Mutating a nanobody against a bacterial UPF0033 domain-containing protein

The surface this nanobody is modelled to cover is mostly helical, with a little adjoining loop, and belongs to a bacterial UPF0033 domain-containing protein. Every structure here, like every verdict on whether a mutation helps, harms or preserves binding, is computed rather than measured.

Target sequence: MLLDVRGETCPYPMKKAIEAMERLPIGEVLEVLVDHPPAIDTIRMAANRYGFRMDVEPAGSGEWRIYLRRDTMR

Starting nanobody: EVQLVESGGGLVQPGGSLTLSCAASGFTLSNYFVAWYRQAPGKKRELVAGVDLDGNTFYMDSVKGRFTISRDNAKNSVYLQMNSLRAEDTAVYYCAAFSLRPGEPDYWGQGTLVTVSS

Folding the sequences together gives this model.
Amino acid sequence: MLLDVRGETCPYPMKKAIEAMERLPIGEVLEVLVDHPPAIDTIRMAANRYGFRMDVEPAGSGEWRIYLRRDTMR
Amino acid sequence: EVQLVESGGGLVQPGGSLTLSCAASGFTLSNYFVAWYRQAPGKKRELVAGVDLDGNTFYMDSVKGRFTISRDNAKNSVYLQMNSLRAEDTAVYYCAAFSLRPGEPDYWGQGTLVTVSS
Repeated sequence: MLLDVRGETCPYPMKKAIEAMERLPIGEVLEVLVDHPPAIDTIRMAANRYGFRMDVEPAGSGEWRIYLRRDTMR
Repeated sequence: EVQLVESGGGLVQPGGSLTLSCAASGFTLSNYFVAWYRQAPGKKRELVAGVDLDGNTFYMDSVKGRFTISRDNAKNSVYLQMNSLRAEDTAVYYCAAFSLRPGEPDYWGQGTLVTVSS
């Protein structure tokens, strides 16, 4: 599942990521594209709250790709 | 009945300090992610600092080391300690509370003016 929130600033990347995480099937990955650095921190806080694992990689020029997946160890 | 109110703004000289307060009434702030924003004249509103439900904090690079956000759940309040203030910190500062549960409302304060001028 891909969520593109580039061009958006807090709190909207986090809020949209929460909505997408709620719908994400077990075993699938949510990919989030951001270009607002604080969104990495706010999405990490949300992922921890909802029991998601999060990985982040640079996607070039002030952009990041975030990977979210349910933590199956619960 | 439900409101979020900022206070503590004012005029301060460069290098000075101010403490902003954000107090909630009509709802429990400890269940919310809380952030401070600021808007300087002619500029877009920008994030300054935030604190999550567990007390973890984050800061924009422009204020790291100078500003400290804290949460006091017993007083249903969040604070922003601003030190080493600069002219570029001049702005209206807004407190906002965001629910991590879909469909719940967010709350914004009316703003408090901070002016850093010699």

Residues are numbered sequentially along each chain, without an antibody numbering scheme. All mutations are in the binder, and each candidate is built from and compared with the working design, the best so far.

1. The starting nanobody cannot be placed reliably on the target, so its contacts are unknown. Would Phe33 to Tyr in CDR1, with Asn56 to Ile in CDR2, be a step backward? Yes, predicted binding worsens. The candidate is also hard to place, so no contact explains the loss.

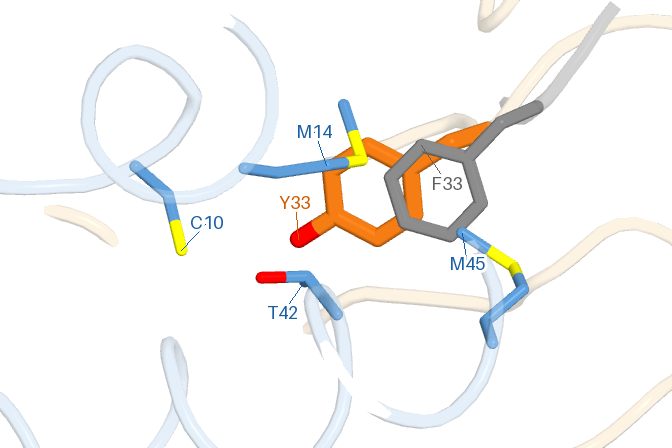
Phe33 to Tyr is shown with the old side chain in gray, the new one in orange, and target Cys10, Met14, Thr42 and Met45 in blue. Each close-up shows one of several predicted models, with close polar atoms joined by dashes; some don't hold up in repeat predictions, and the text doesn't count them.

2. How does Asp106 to Ser, in CDR3, rate as a modification to predicted binding? Harmful, most likely. No dependable placement emerges, but this lone mutation suggests that the acidic side chain is useful.

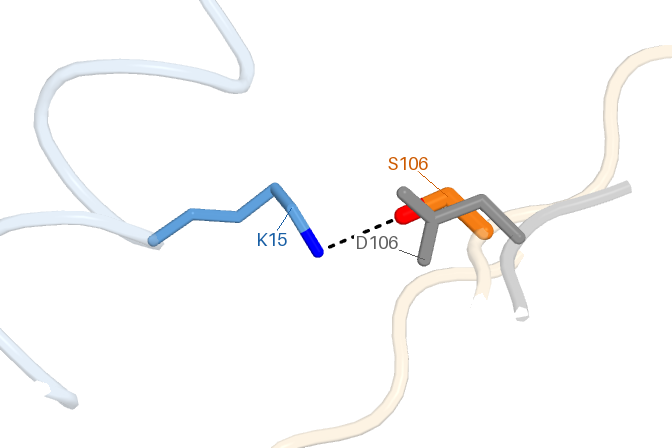
Asp106 to Ser appears with target Lys15.

3. Does Asp52 to Asn with Phe58 to Asn, both in CDR2, make a better binder? No, a worse one is predicted. A charge and an aromatic ring go together, and without trustworthy contacts neither can be blamed.

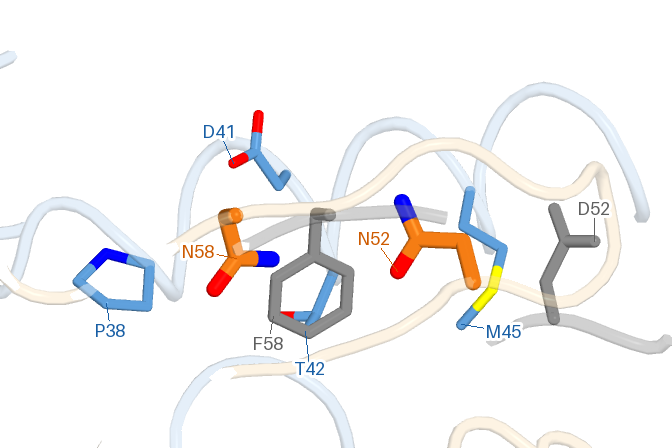
Phe58 to Asn and Asp52 to Asn appear with target Pro38, Asp41, Thr42 and Met45.

4. Would Asp52 to Gly, with Phe98 to Thr in CDR3, set the binder back? Yes, computed binding weakens. Both side chains shrink, possibly giving up useful surface, but the placement remains uncertain.

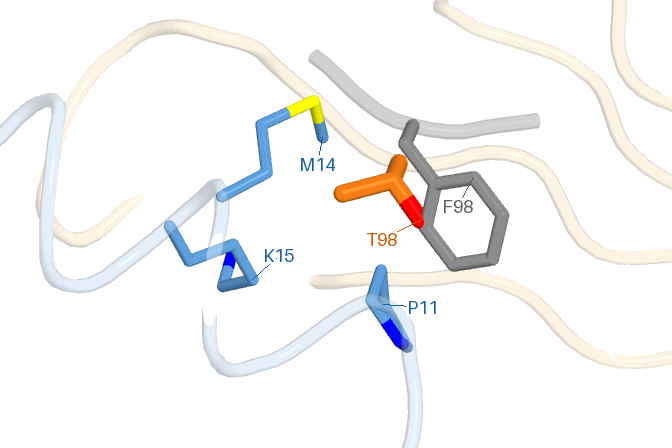
Phe98 to Thr appears with target Pro11, Met14 and Lys15.

5. How do Phe58 to Met and Phe98 to Met rate together? Most likely harmful to predicted binding. Contacts are still unresolved, though a flexible chain may be a poor substitute for a flat ring at one or both positions.

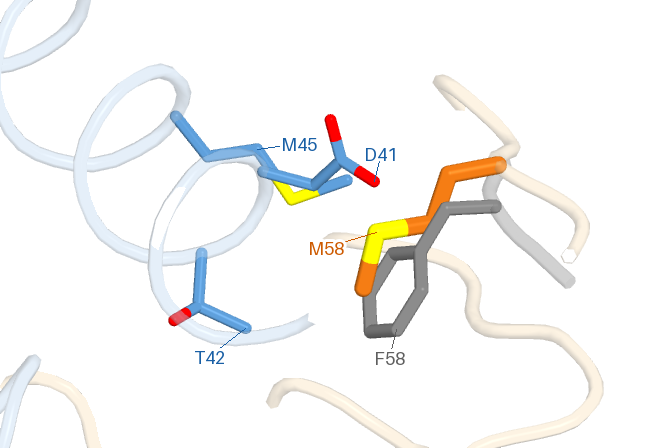
Phe58 to Met appears with target Asp41, Thr42 and Met45.

6. Does Asp52 to Glu, with Leu100 to Val in CDR3, improve the binder? No, it is expected to bind less well. Both mutations preserve chemical character, which hints that length or shape matters, though there are no reliable contacts to confirm it.

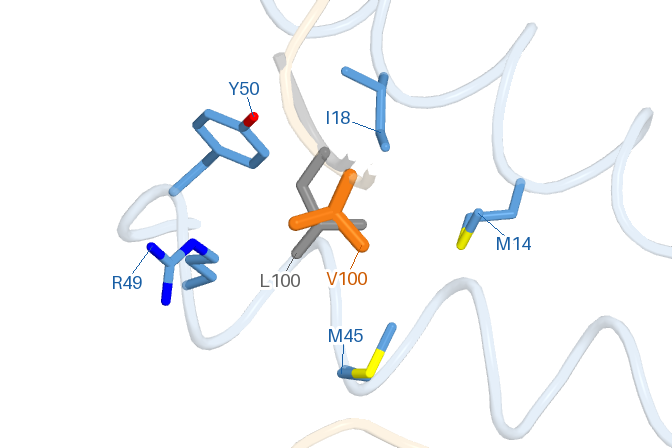
Leu100 to Val appears with target Met14, Ile18, Met45, Arg49 and Tyr50.

7. The working design is still the starting sequence. Would Leu29 to Ile and Phe33 to Leu, both in CDR1, be a step backward? No, a predicted step forward. The binder now settles into a credible position, with Leu33 against target Met14, Thr42 and Met45, while Ile29 makes no lasting contact. Leucine plausibly fits this largely nonpolar patch better than a rigid ring, although neither mutation is tested alone. Both are carried forward.

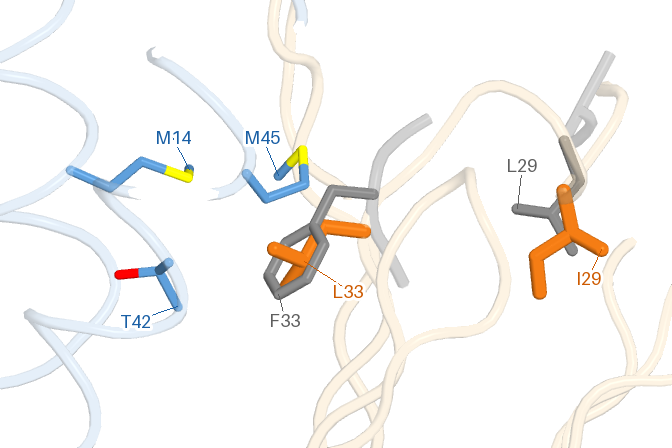
Phe33 to Leu and Leu29 to Ile appear with target Met14, Thr42 and Met45.

8. Binder Asp52 rests against target Met45, and Ser99 in CDR3 grazes target Lys15. How do Asp52 to Asn and Ser99 to Trp rate? Very harmful to predicted binding, most likely. The binder loses its defined position, perhaps through the bulk of tryptophan, the missing charge, or both.

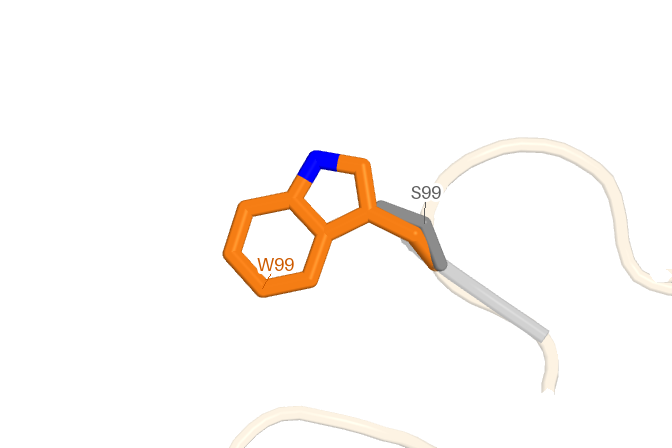
Ser99 to Trp is overlaid on the working design's pose, with no target residue near enough to draw.

9. Binder Leu33 lies against target Met14, Thr42 and Met45. Does Leu33 to Tyr make a better binder? No, a far worse one is predicted, with no convincing placement. This isolates position 33 and, together with the earlier phenylalanine and tyrosine designs, suggests that an aromatic ring fits the patch poorly.

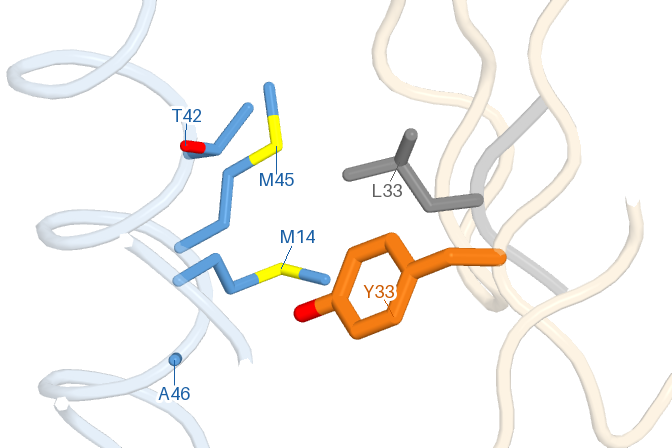
Leu33 to Tyr appears with target Met14, Thr42, Met45 and Ala46.

10. Leu53 in CDR2 meets target Met45 and Arg49, while binder Phe98 covers target Pro11. Would Leu53 to Tyr with Phe98 to Met be a step backward? Yes, modelled binding worsens sharply, and the arrangement becomes uncertain. Aromatic rings often stack well on proline, so losing Phe98 may matter, but crowding by the new tyrosine is also possible.

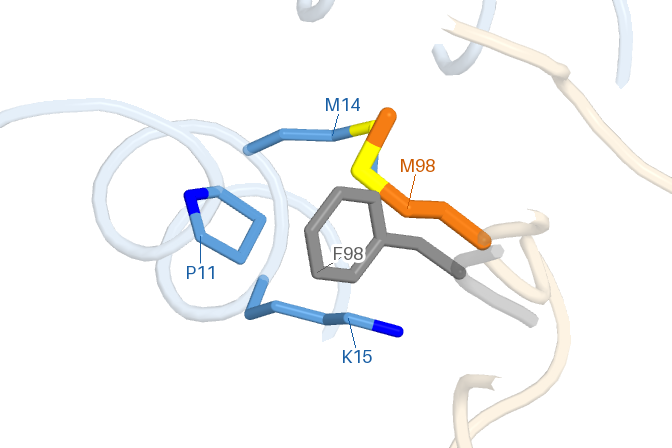
Phe98 to Met appears with target Pro11, Met14 and Lys15.

11. Binder Leu33 touches target Met14, Thr42 and Met45, and binder Phe98 touches target Pro11. How do Leu33 to Ile and Phe98 to Tyr rate? Most likely very harmful to computed binding. No reliable interface survives, suggesting that at least one site is sensitive to as little as a shifted branch or an added hydroxyl.

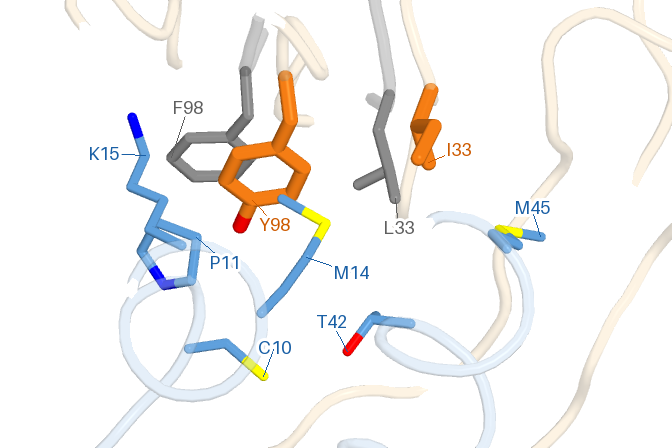
Phe98 to Tyr and Leu33 to Ile appear with target residues including Pro11, Met14, Thr42 and Met45.

12. Binder Asp52 leans on target Met45. Does Asp52 to Lys improve the binder? No, predicted binding is poorer, and the placement becomes doubtful. The methionine contact does not explain a preference for aspartate, but candidates with Asn, Gly and Glu here also fall behind, so short length and negative charge may both count.

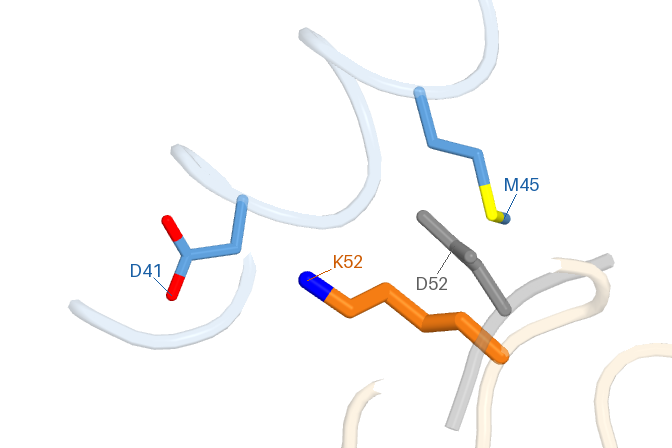
Asp52 to Lys appears with target Asp41 and Met45.

13. Neither Val34 in CDR1 nor Pro105 in CDR3 touches the target consistently. Would Val34 to Leu with Pro105 to Asn be a step backward? No, a step forward in predicted binding. The new residues make no lasting contact either, so direct interactions do not explain the gain; a change in loop shape is one possibility. Both join the working design.

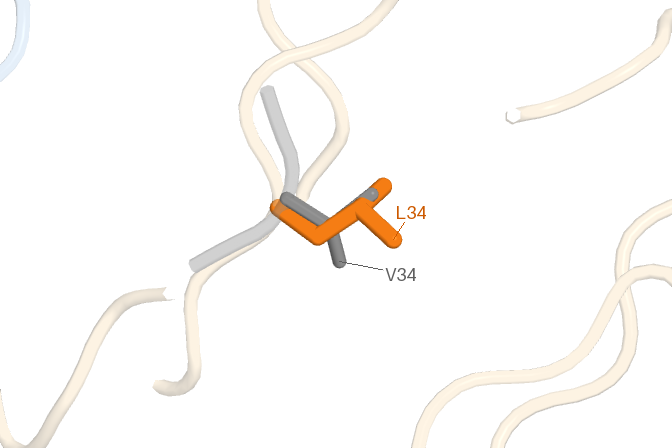
Val34 to Leu is shown, with no target residue near enough to draw.

14. Binder Phe98 sits on target Pro11. Binder Leu100 nestles against target Met14, Ile18 and Met45, and its backbone hydrogen-bonds to target Tyr50. How do Phe98 to Met and Leu100 to Ala rate? Severely harmful to predicted binding, most likely. The candidate finds no clear position, plausibly because CDR3 gives up nonpolar packing, though the two effects cannot be separated.

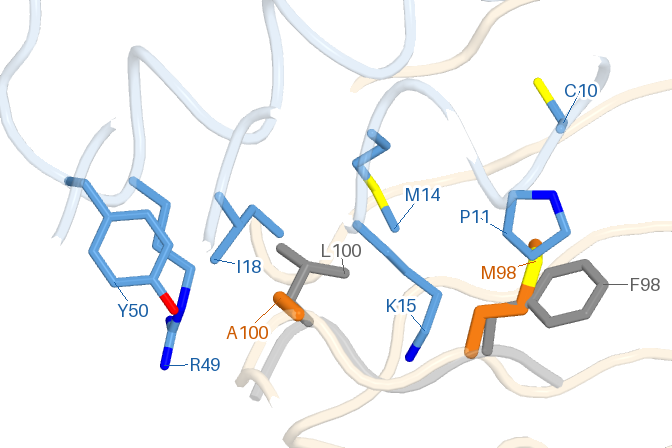
Leu100 to Ala and Phe98 to Met appear with target residues including Pro11, Met14, Ile18 and Tyr50.

15. Given those same leucine contacts, does Leu100 to Phe alone make a better binder? No, a worse one is expected. The backbone bond to target Tyr50 persists, and the ring meets target Met14, Arg49 and Tyr50 but misses Ile18 and Met45. The new contacts apparently fail to replace leucine's fit among the nonpolar side chains.

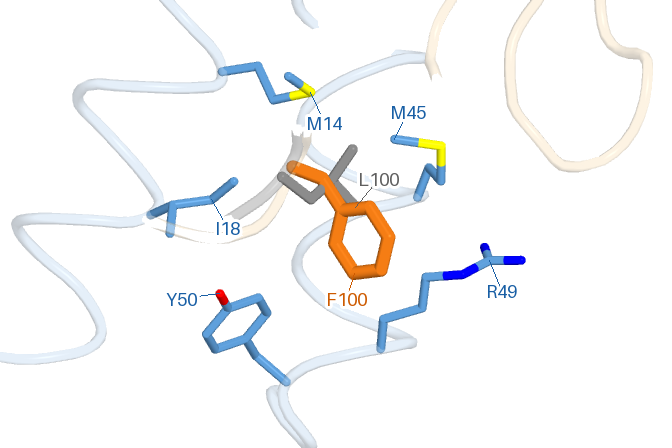
Leu100 to Phe appears with target Met14, Ile18, Met45, Arg49 and Tyr50.

16. Binder Leu33 now touches target Met14 and Thr42, and binder Leu53 touches target Met45 and Arg49. Would Leu33 to Gly with Leu53 to Val set the binder back? Yes, computed binding falls steeply, leaving no dependable interface. Removing one side chain and shortening another probably leaves gaps, and glycine may also loosen CDR1.

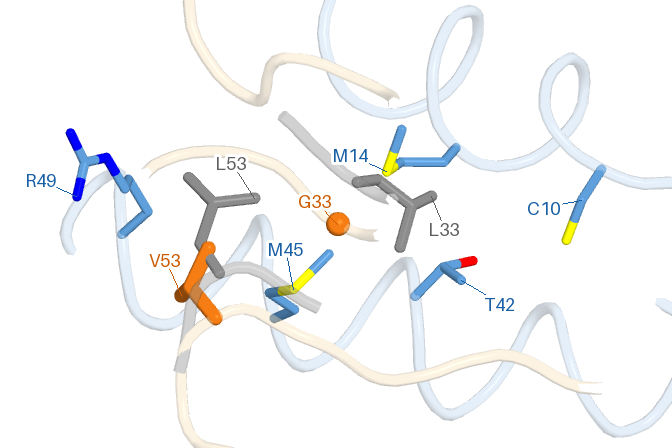
Leu33 to Gly and Leu53 to Val appear with target Cys10, Met14, Thr42, Met45 and Arg49.

17. Binder Leu100 still spans target Met14, Ile18 and Met45. How does Leu100 to Tyr rate? Most likely harmful to modelled binding. Tyrosine lies against target Arg49 and Tyr50 and keeps the backbone hydrogen bond, but loses leucine's packing partners. As with phenylalanine, the ring seems the wrong shape for that nonpolar surface.

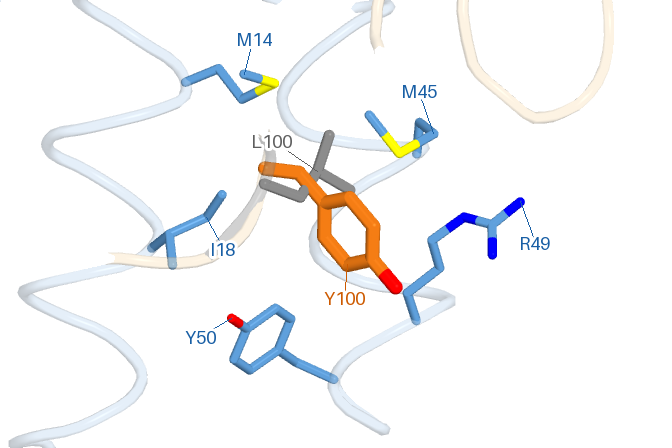
Leu100 to Tyr appears with target Met14, Ile18, Met45, Arg49 and Tyr50.

18. Binder Leu53 contacts target Met45 and Arg49, while binder Phe58 lies across target Cys10, Pro38, Asp41 and Thr42. Does Leu53 to Asp with Phe58 to Leu improve the binder? No, a much worse one is predicted, with no settled position. A charge beside the target methionine could be costly, as could losing the broad ring.

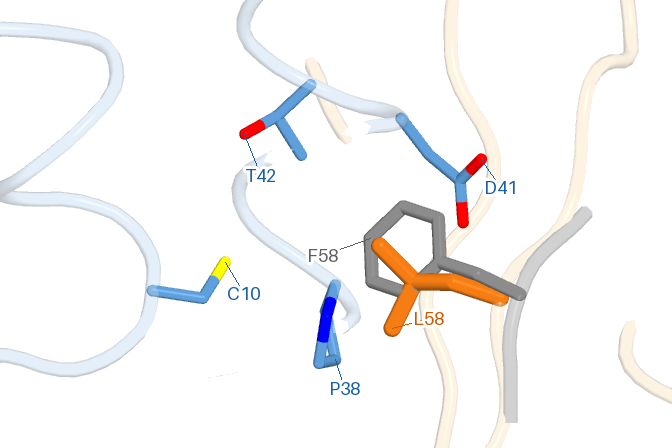
Phe58 to Leu is overlaid on the working design's pose, with target Cys10, Pro38, Asp41 and Thr42.

19. Asp54 in CDR2 forms a salt bridge with target Arg49. Would Asp54 to Tyr be a step backward? No, a predicted step forward, and the mutation is kept. Tyrosine settles against target Met45 and Asn48. Elsewhere, binder Leu33 regains target Met45 and binder Leu100 reaches target Arg49. This broader packing probably outweighs the salt bridge, a kind of interaction that often contributes little when exposed to water.

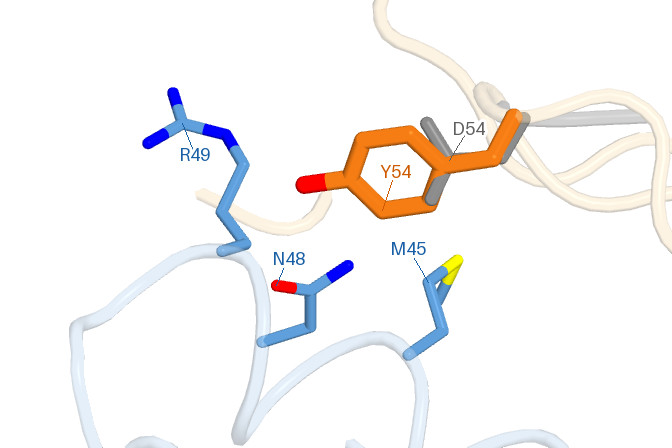
Asp54 to Tyr appears with target Met45, Asn48 and Arg49.

The best design overall combines Leu29 to Ile, Phe33 to Leu, Val34 to Leu, Asp54 to Tyr and Pro105 to Asn. It is predicted to bind far better than the start, with moderate confidence in its modelled interface.

Final sequence: EVQLVESGGGLVQPGGSLTLSCAASGFTISNYLLAWYRQAPGKKRELVAGVDLYGNTFYMDSVKGRFTISRDNAKNSVYLQMNSLRAEDTAVYYCAAFSLRPGENDYWGQGTLVTVSS

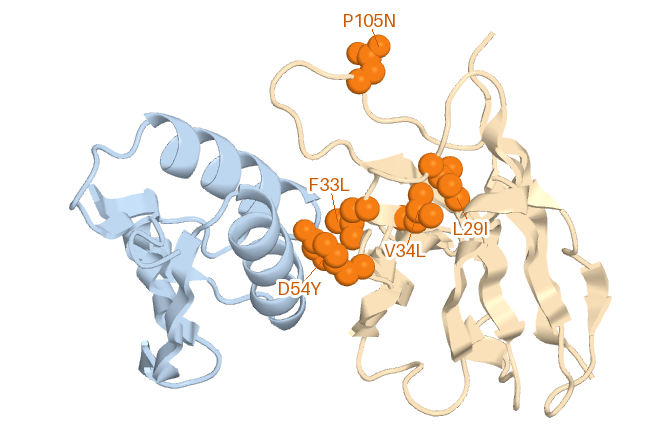
The final complex shows the target in pale blue and the binder in pale orange, with side chains that differ from the start as orange spheres.

The predictions favor closely fitted nonpolar packing around target Met14, Ile18 and Met45. Leucine is the best residue tried at binder positions 33 and 100, while binder Asp52, Leu53 and Tyr54 gather around target Met45. Aromatic rings cover the target's prolines, with binder Phe98 on Pro11 and binder Phe58 on Pro38. In the binder's framework, Leu47 and Met60 also meet target Pro38, and Tyr37 hydrogen-bonds to the backbone of target Cys10. Target Lys15 pairs with the backbone of binder Ser99 and forms a salt bridge with binder Asp106, which may explain the cost of removing that acid.

The predictions argue against aromatic rings at binder positions 33 and 100, and against replacing Asp52 or Asp106. Shrinking the interface leucines or replacing Phe58 or Phe98 also looks unfavorable, although that evidence comes only from paired mutations.